Nanobody design against archaeal ribosomal protein L18a

The surface this binder covers is made mostly of beta strands, with part of a helix and a loop alongside. It belongs to 50S ribosomal protein L18a from a Candidatus Lokiarchaeota archaeon. All structures and binding effects here are computed, and none has been measured.

Target sequence: MPKSEVKVFRVSGEYMKNFQKHVFSKEKRALKEEDAVEDVISEITSIGLLRRKVKITEVKELSKKEITDLFIMQLIEDQ

Starting nanobody: QVQLQESGGGLVQAGGSLRLSCAASERLSSIDLAGWFRQGPGKEREFAAAIIIGTGRTYYADSVKGRFTISRDNDKNTVYLQMNSLKPDDTAVYYCAAEKSDDGIYSLSANSFNYWGQGTQVTVSS

Predicted starting complex, target first:
Amino acid sequence: MPKSEVKVFRVSGEYMKNFQKHVFSKEKRALKEEDAVEDVISEITSIGLLRRKVKITEVKELSKKEITDLFIMQLIEDQ
Amino acid sequence: QVQLQESGGGLVQAGGSLRLSCAASERLSSIDLAGWFRQGPGKEREFAAAIIIGTGRTYYADSVKGRFTISRDNDKNTVYLQMNSLKPDDTAVYYCAAEKSDDGIYSLSANSFNYWGQGTQVTVSS
Repeated sequence: MPKSEVKVFRVSGEYMKNFQKHVFSKEKRALKEEDAVEDVISEITSIGLLRRKVKITEVKELSKKEITDLFIMQLIEDQ
Repeated sequence: QVQLQESGGGLVQAGGSLRLSCAASERLSSIDLAGWFRQGPGKEREFAAAIIIGTGRTYYADSVKGRFTISRDNDKNTVYLQMNSLKPDDTAVYYCAAEKSDDGIYSLSANSFNYWGQGTQVTVSS
């Protein structure tokens, strides 16, 4: 890989807690898809949920127009 | 505070279609999840459909899957529910609802929705 380039990934998934379905879609800056997925799983499981209980349903590398996280948008615009 | 206003309810014969609209007082991009709940006669309010505004990803209750379609138009600050193949059991007051979340996690339980419309009646006659 020539020059490392920070990308933005959208990691979507679901889990059950207290008999309620929870859904998530989180955007993460990372060099690799697997790093973004691990970051999201670690964040979700920090509340005590077992990793095997988290189902990842989609991982997508985003173009700048697809990004919706305001903090990430501000970081990109400052460049 | 987000204010939501439903429209498009009415009387329709079984097998018919209706399109509900939910106008938001703010840009839809300030909302994370929008959805529709319904409450039939003598029943508790139940989840029907939801859409993540930013991604367009949709979720449906089993009872409406394949017949109802949720969508949004960010330019018009409006969320829609297209209801096809209506049945008498679909008779209910339909509520538009919205959720904001700081952590990007959303529950599809009514208790997690922060903002609610006043409801619109849908009546399906046999």

Residues are numbered sequentially along each chain, without an antibody numbering scheme. Every mutation is in the binder, and each variant is built on and compared with the best design so far. The starting nanobody has no reliably predicted position on the target.

Y59→K, in CDR2, pushes predicted binding downward. The mutation trades an aromatic ring for a flexible, positively charged chain. Neither version settles into a dependable pose, so there are no contacts to explain the drop. Y59 stays.

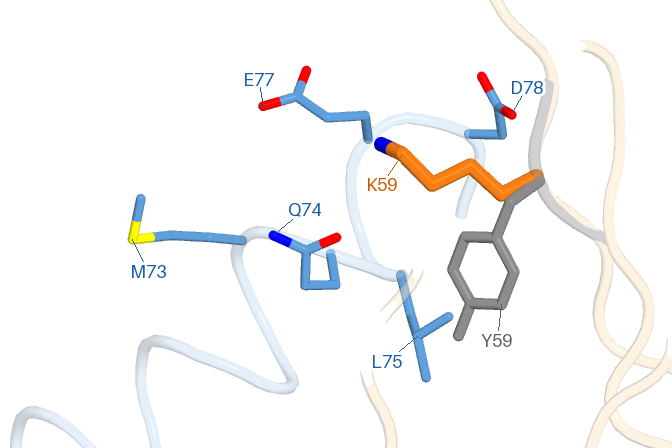
Y59→K near target M73, Q74, L75, E77 and D78, with the old binder laid onto the new pose, the old side chain gray, the new one orange and target residues blue. These views use one predicted model apiece and draw its polar contacts as dashes; the description keeps to bonds found in a majority of the models.

Following R57→E, also in CDR2, the binder is predicted to bind much more strongly. A defined complex now appears, with E57 hydrogen bonding to target S12 and S25. A carboxylate is a good acceptor for serine hydroxyls, which probably helps fix the loop in place, even though the like charge of target E58 is close by. This variant becomes the best design so far.

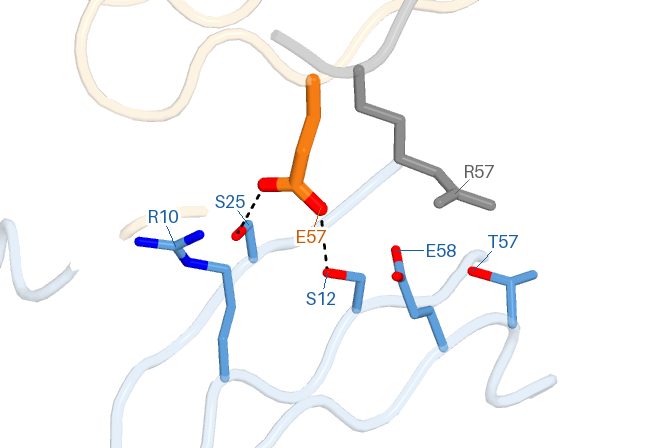
R57→E with target R10, S12, S25, T57 and E58.

The predicted affinity conferred by S107→N, in CDR3, exceeds that of the best design so far. Serine only rests against target H22, whereas asparagine packs against both Q20 and H22 and hydrogen bonds to them. Its longer reach and its amide, which can both donate and accept, seem to suit this polar pair. Binder S109 gives up its own hydrogen bond to Q20, but N107 is carried forward with E57.

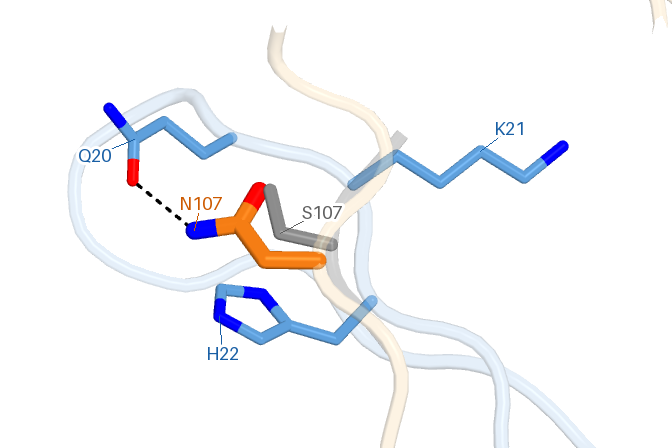
S107→N with target Q20, K21 and H22.

G54→R, in CDR2, leaves predicted binding about where it was. Glycine only grazes target T68. Arginine lies against T68, hydrogen bonds to it and to the backbone of target S25, and forms a salt bridge with target E27. These contacts bring no clear gain, perhaps because ordering a long side chain and stripping away its water has a cost. The variant is set aside.

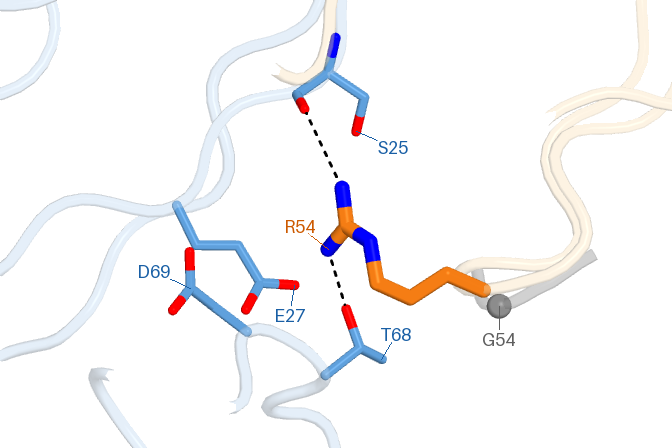
G54→R with target S25, E27, T68 and D69.

With D32→G + I105→L, the binder is expected to bind more weakly. Position 32, in CDR1, has no lasting target contact in either form. In CDR3, I105 nestles among target Y15, H22, K26 and I44, while leucine keeps only I44 and picks up F24. Binder I52 gains packing against target F24 and S25, and the G54 backbone bonds to target T68. However, E57 loses its serine partners and binder G104 loses its backbone pairing with S25. The rearrangement appears to cost more than it returns, though this variant alone cannot apportion the blame. It is not kept.

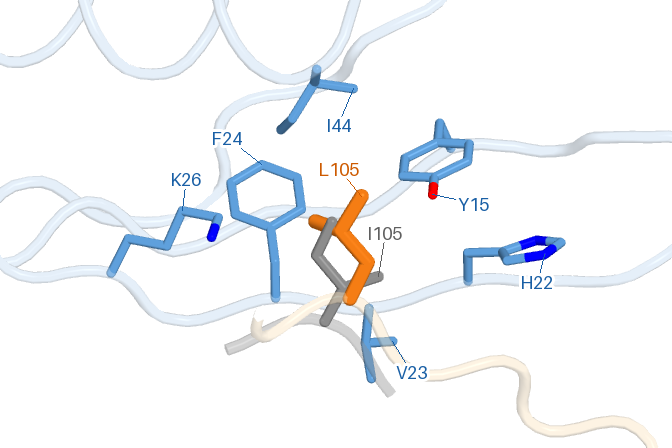
I105→L with target Y15, H22, V23, F24, K26 and I44.

The modelled affinity with N107→Y + S109→G trails far behind that of the best design so far, and the complex no longer has a trustworthy pose. A bulky ring replaces the amide that bonded to target Q20 and H22, and glycine removes the side chain that lay against Q20. Either CDR3 change could be responsible, and both are dropped.

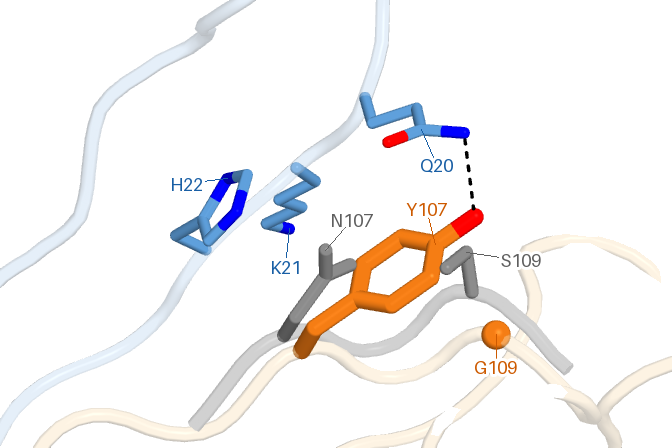
N107→Y + S109→G with target Q20, K21 and H22.

Y59→H + S109→N sends predicted binding sharply downward. Beforehand, Y59 packs against target V23 and S109 against target Q20. Afterward the binder sits differently, and neither new residue holds a steady contact. Histidine may be too small and polar to cover the valine, or asparagine may fit poorly beside Q20; the two effects cannot be separated. Y59 and S109 remain.

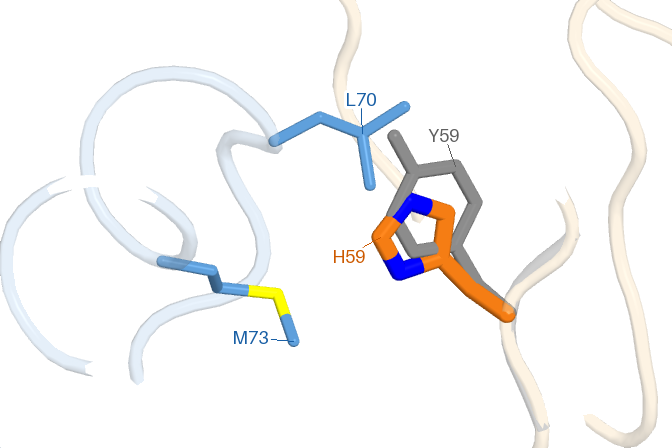
Y59→H near target L70 and M73, with the old binder laid onto the new pose.

Following I105→L on its own, the binder is predicted to bind far more weakly. Leucine touches target F24 and K26 but loses Y15, H22 and I44. The two side chains are equal in size and similarly hydrophobic, so shape is the likely issue: isoleucine branches next to the backbone, which also suits an extended strand. The earlier variant that included D32→G lost less, suggesting that the glycine softens the damage. I105 is retained.

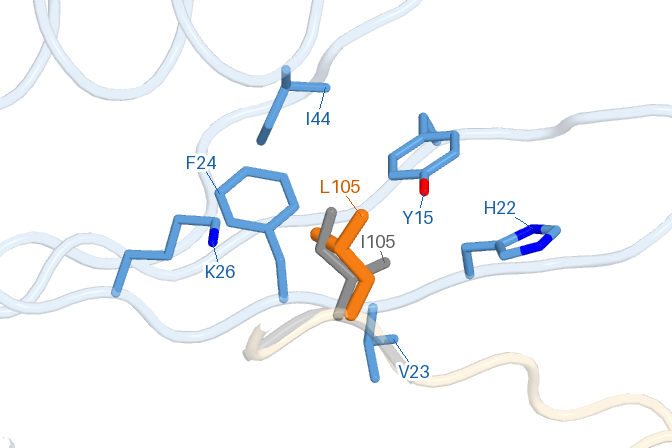
I105→L with target Y15, H22, V23, F24, K26 and I44.

The computed affinity with Y106→M, in CDR3, falls well short of that of the best design so far. Y106 pairs its backbone with that of target V23 and lays its side chain against the same residue. With methionine, no reliable pose is found. Methionine has the same backbone groups, so the loss probably comes from replacing a broad, rigid ring with a narrow, flexible chain. The mutation is discarded.

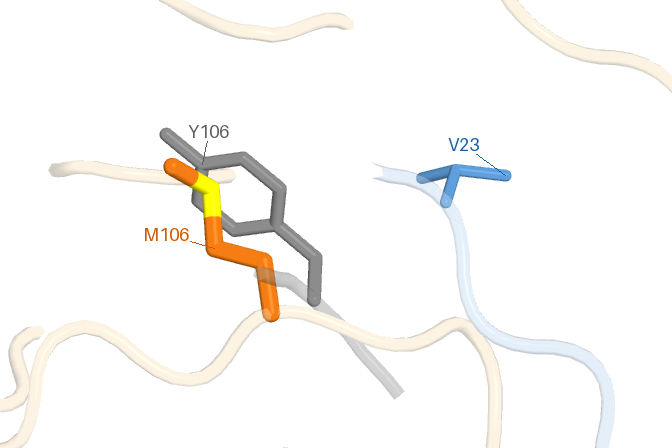
Y106→M with target V23, the variant laid onto the earlier design's pose.

Y59→R drives predicted binding steeply downward. The tyrosine's packing against target V23 gives way to a complex with no dependable placement. Lysine, histidine and arginine have now each appeared here in variants that fare worse, histidine alongside another mutation. A reasonable inference is that the nonpolar valine prefers an aromatic face to a charged or more polar neighbor. Tyrosine stays.

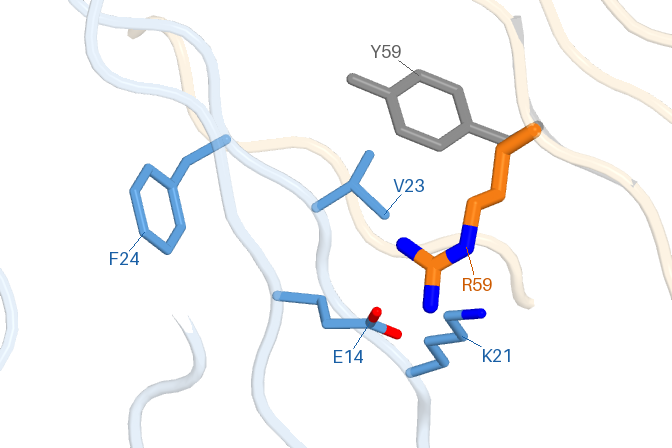
Y59→R with target E14, K21, V23 and F24, the variant laid onto the earlier design's pose.

After L108→F, in CDR3, the binder is expected to hold the target much more weakly. Leucine pairs backbone to backbone with target K21 and packs against K21 and V23. Phenylalanine keeps only the V23 contact. Its neighbors suffer too, as N107 loses its hydrogen bonds to target Q20 and H22 and S109 comes away from Q20. The larger ring seems to pry this end of the loop off the target, and L108 is kept.

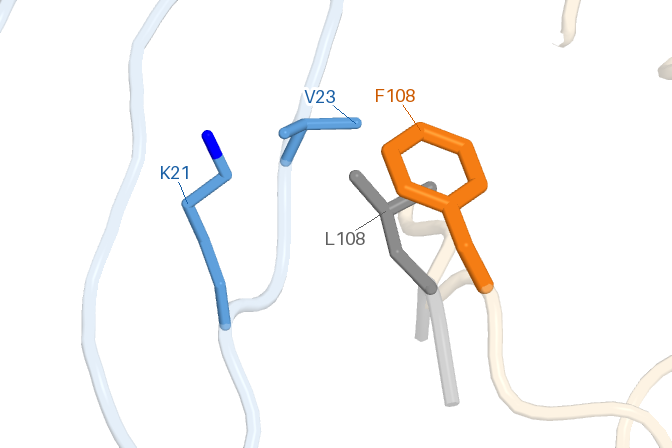
L108→F with target K21 and V23.

The predicted affinity conferred by Y106→M + N107→L is far below that of the best design so far, and the pose becomes uncertain. The pair removes the ring over target V23 and puts a side chain that cannot hydrogen bond beside target Q20 and H22. Y106→M alone already causes a large loss, so this says little about leucine at 107 except that it offers no rescue. Neither is adopted.

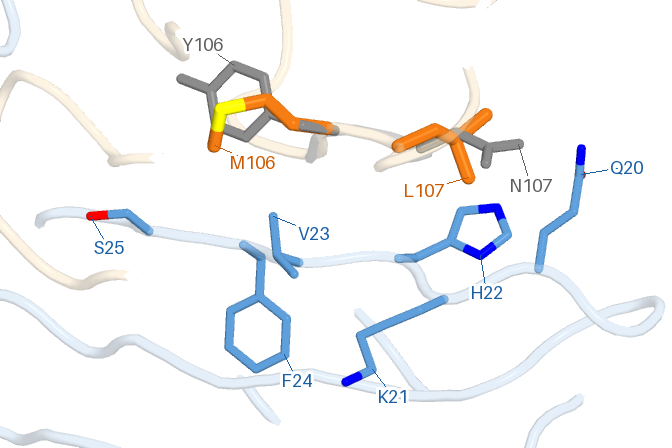
Y106→M + N107→L with target Q20, K21, H22, V23, F24 and S25.

G104→L + N107→H pushes modelled binding a long way down, leaving no convincing pose. G104 had paired its backbone with target S25, and a leucine may crowd that close approach or disfavor the shape the loop needs. Histidine is polar, but may not reproduce asparagine's bonds to target Q20 and H22. Neither explanation is isolated, and the variant is set aside.

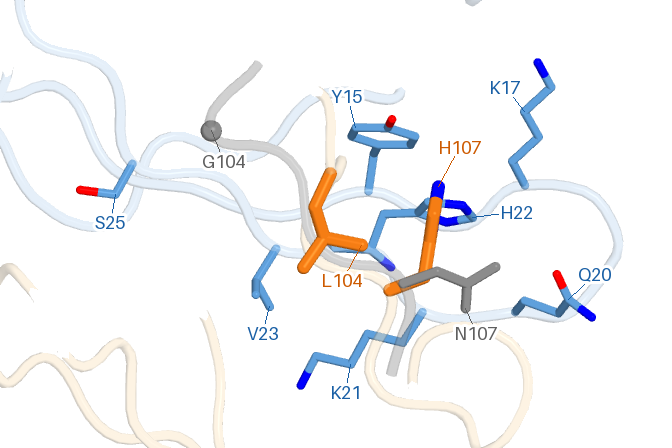
G104→L + N107→H with target Y15, K17, Q20, K21, H22, V23 and S25, the variant laid onto the earlier design's pose.

Following I105→M, the binder is predicted to bind much more weakly. Methionine still reaches target Y15 and K26 but loses H22 and I44. Like leucine, it is hydrophobic without a branch beside the backbone, which supports the idea that this site selects for isoleucine's shape. I105 stays again.

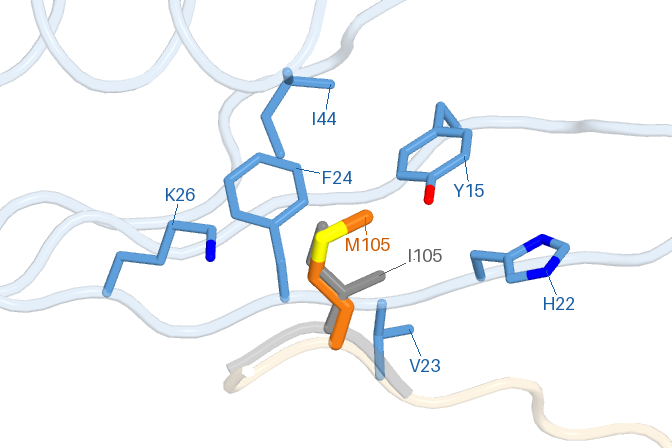
I105→M with target Y15, H22, V23, F24, K26 and I44.

The expected affinity with T55→A + E57→A, both in CDR2, trails that of the best design so far by a wide margin. Alanine at 55 still packs against target R10, as threonine did. Alanine at 57 cannot hydrogen bond to target S12 and S25, and the backbone pairing of binder G104 with S25 disappears as well. The contacts point toward position 57, although a cost at 55 cannot be excluded. Both are dropped.

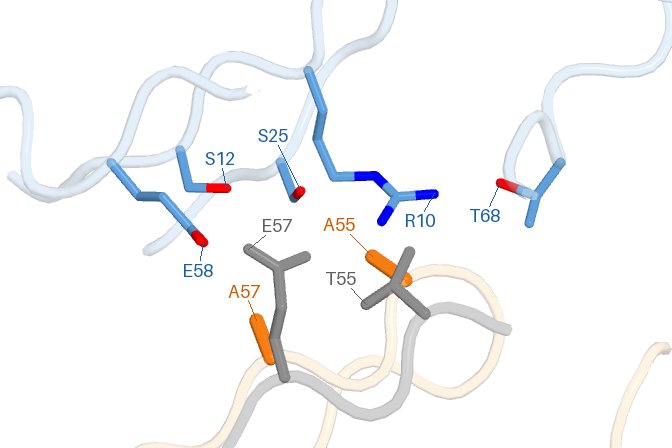
T55→A + E57→A with target R10, S12, S25, E58 and T68.

E57→S pushes predicted binding strongly downward. Serine can hydrogen bond, but here it only brushes target S12 and S25, apparently too short to engage them. Removing the negative charge beside target E58 does not make up for this. Taken with arginine and alanine, the result suggests that the position needs both reach and a good acceptor. E57 is retained.

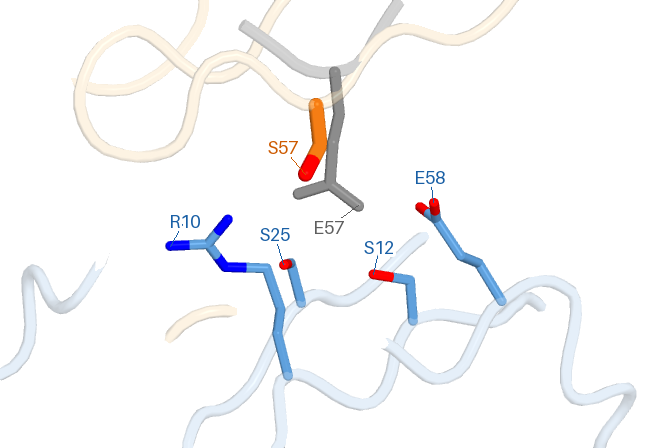
E57→S with target R10, S12, S25 and E58.

With Y106→F, the binder is predicted to bind about as strongly as before. Phenylalanine preserves the backbone pairing and the packing with target V23. The tyrosine hydroxyl therefore looks dispensable, while the contrast with methionine points to the ring as the useful part. With no clear gain, Y106 stays.

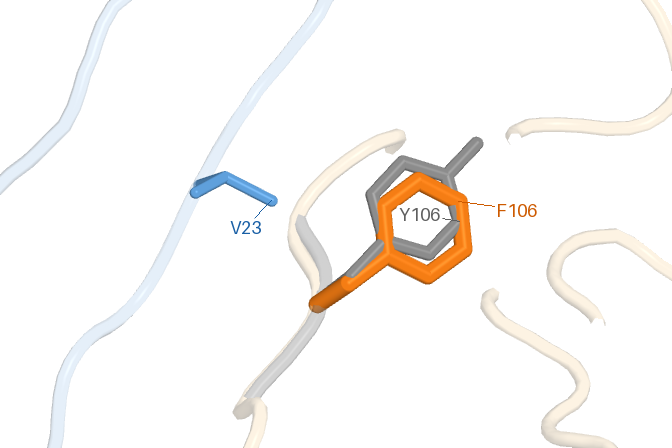
Y106→F with target V23.

The predicted affinity conferred by D32→G + G54→R exceeds that of the best design so far. R54 packs against target T68 and hydrogen bonds to it, where glycine hardly touched, but its earlier links to target E27 and the S25 backbone are absent. Binder I105 also loses contact with target H22. Position 32 makes no steady contact before or after, so the contacts do not fully explain the gain. Since G54→R alone made little difference, G32 may help indirectly, by removing a charge or freeing CDR1, though it is never tested alone. Both mutations are kept.

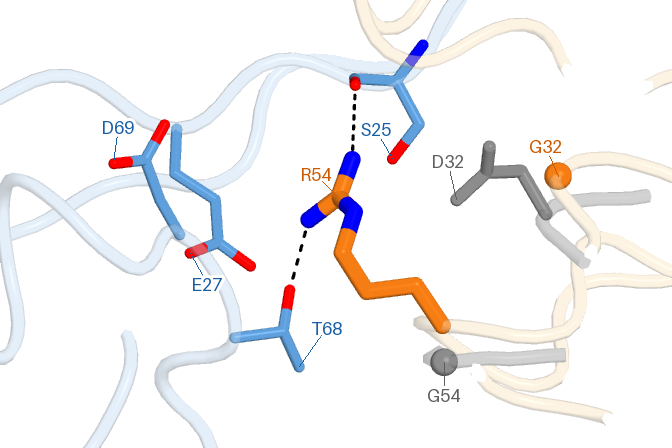
D32→G + G54→R with target S25, E27, T68 and D69.

The best design overall carries D32→G + G54→R + E57 and N107 from the R57→E and S107→N steps. It is predicted to bind far better than the starting nanobody, with a confidently modelled interface.

Final sequence: QVQLQESGGGLVQAGGSLRLSCAASERLSSIGLAGWFRQGPGKEREFAAAIIIRTGETYYADSVKGRFTISRDNDKNTVYLQMNSLKPDDTAVYYCAAEKSDDGIYNLSANSFNYWGQGTQVTVSS

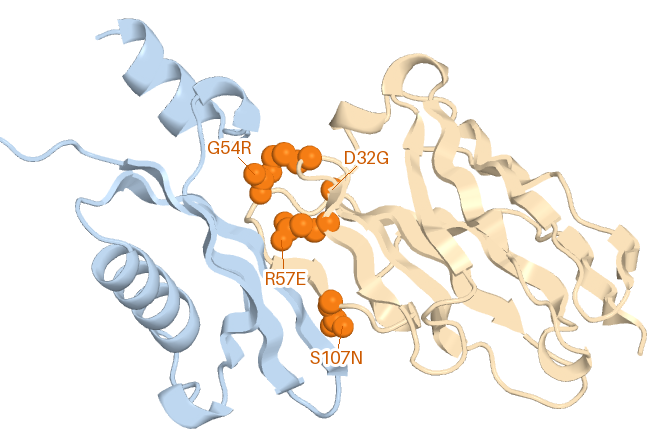
The whole final complex, with the target pale blue, the binder pale orange and the side chains that differ from the start shown as orange spheres.

The predictions favor a binder whose CDR3 runs along the target's strand, pairing the backbones of binder G104, Y106 and L108 with target S25, V23 and K21, while the D103 backbone bonds to target K26. On that stretch they favor isoleucine at 105 against target Y15, K26 and I44, and tyrosine or phenylalanine at 106 over V23. Asparagine at 107 serves target Q20 and H22, and leucine at 108 fits K21 and V23. G104 and S109 are best left small, though they are only changed alongside other mutations.

In CDR2, the predictions favor glutamate at 57 for target S12 and S25, despite nearby target E58, and tyrosine at 59 against V23. T55 rests on target R10, and arginine at 54, facing target T68, pays off when accompanied by glycine at 32. They disfavor a short or positive side chain at 57, a positive one at 59, leucine or methionine at 105, methionine at 106 and phenylalanine at 108. On this surface, keeping a side chain hydrophobic appears insufficient unless its shape also fits and the backbone pairing survives.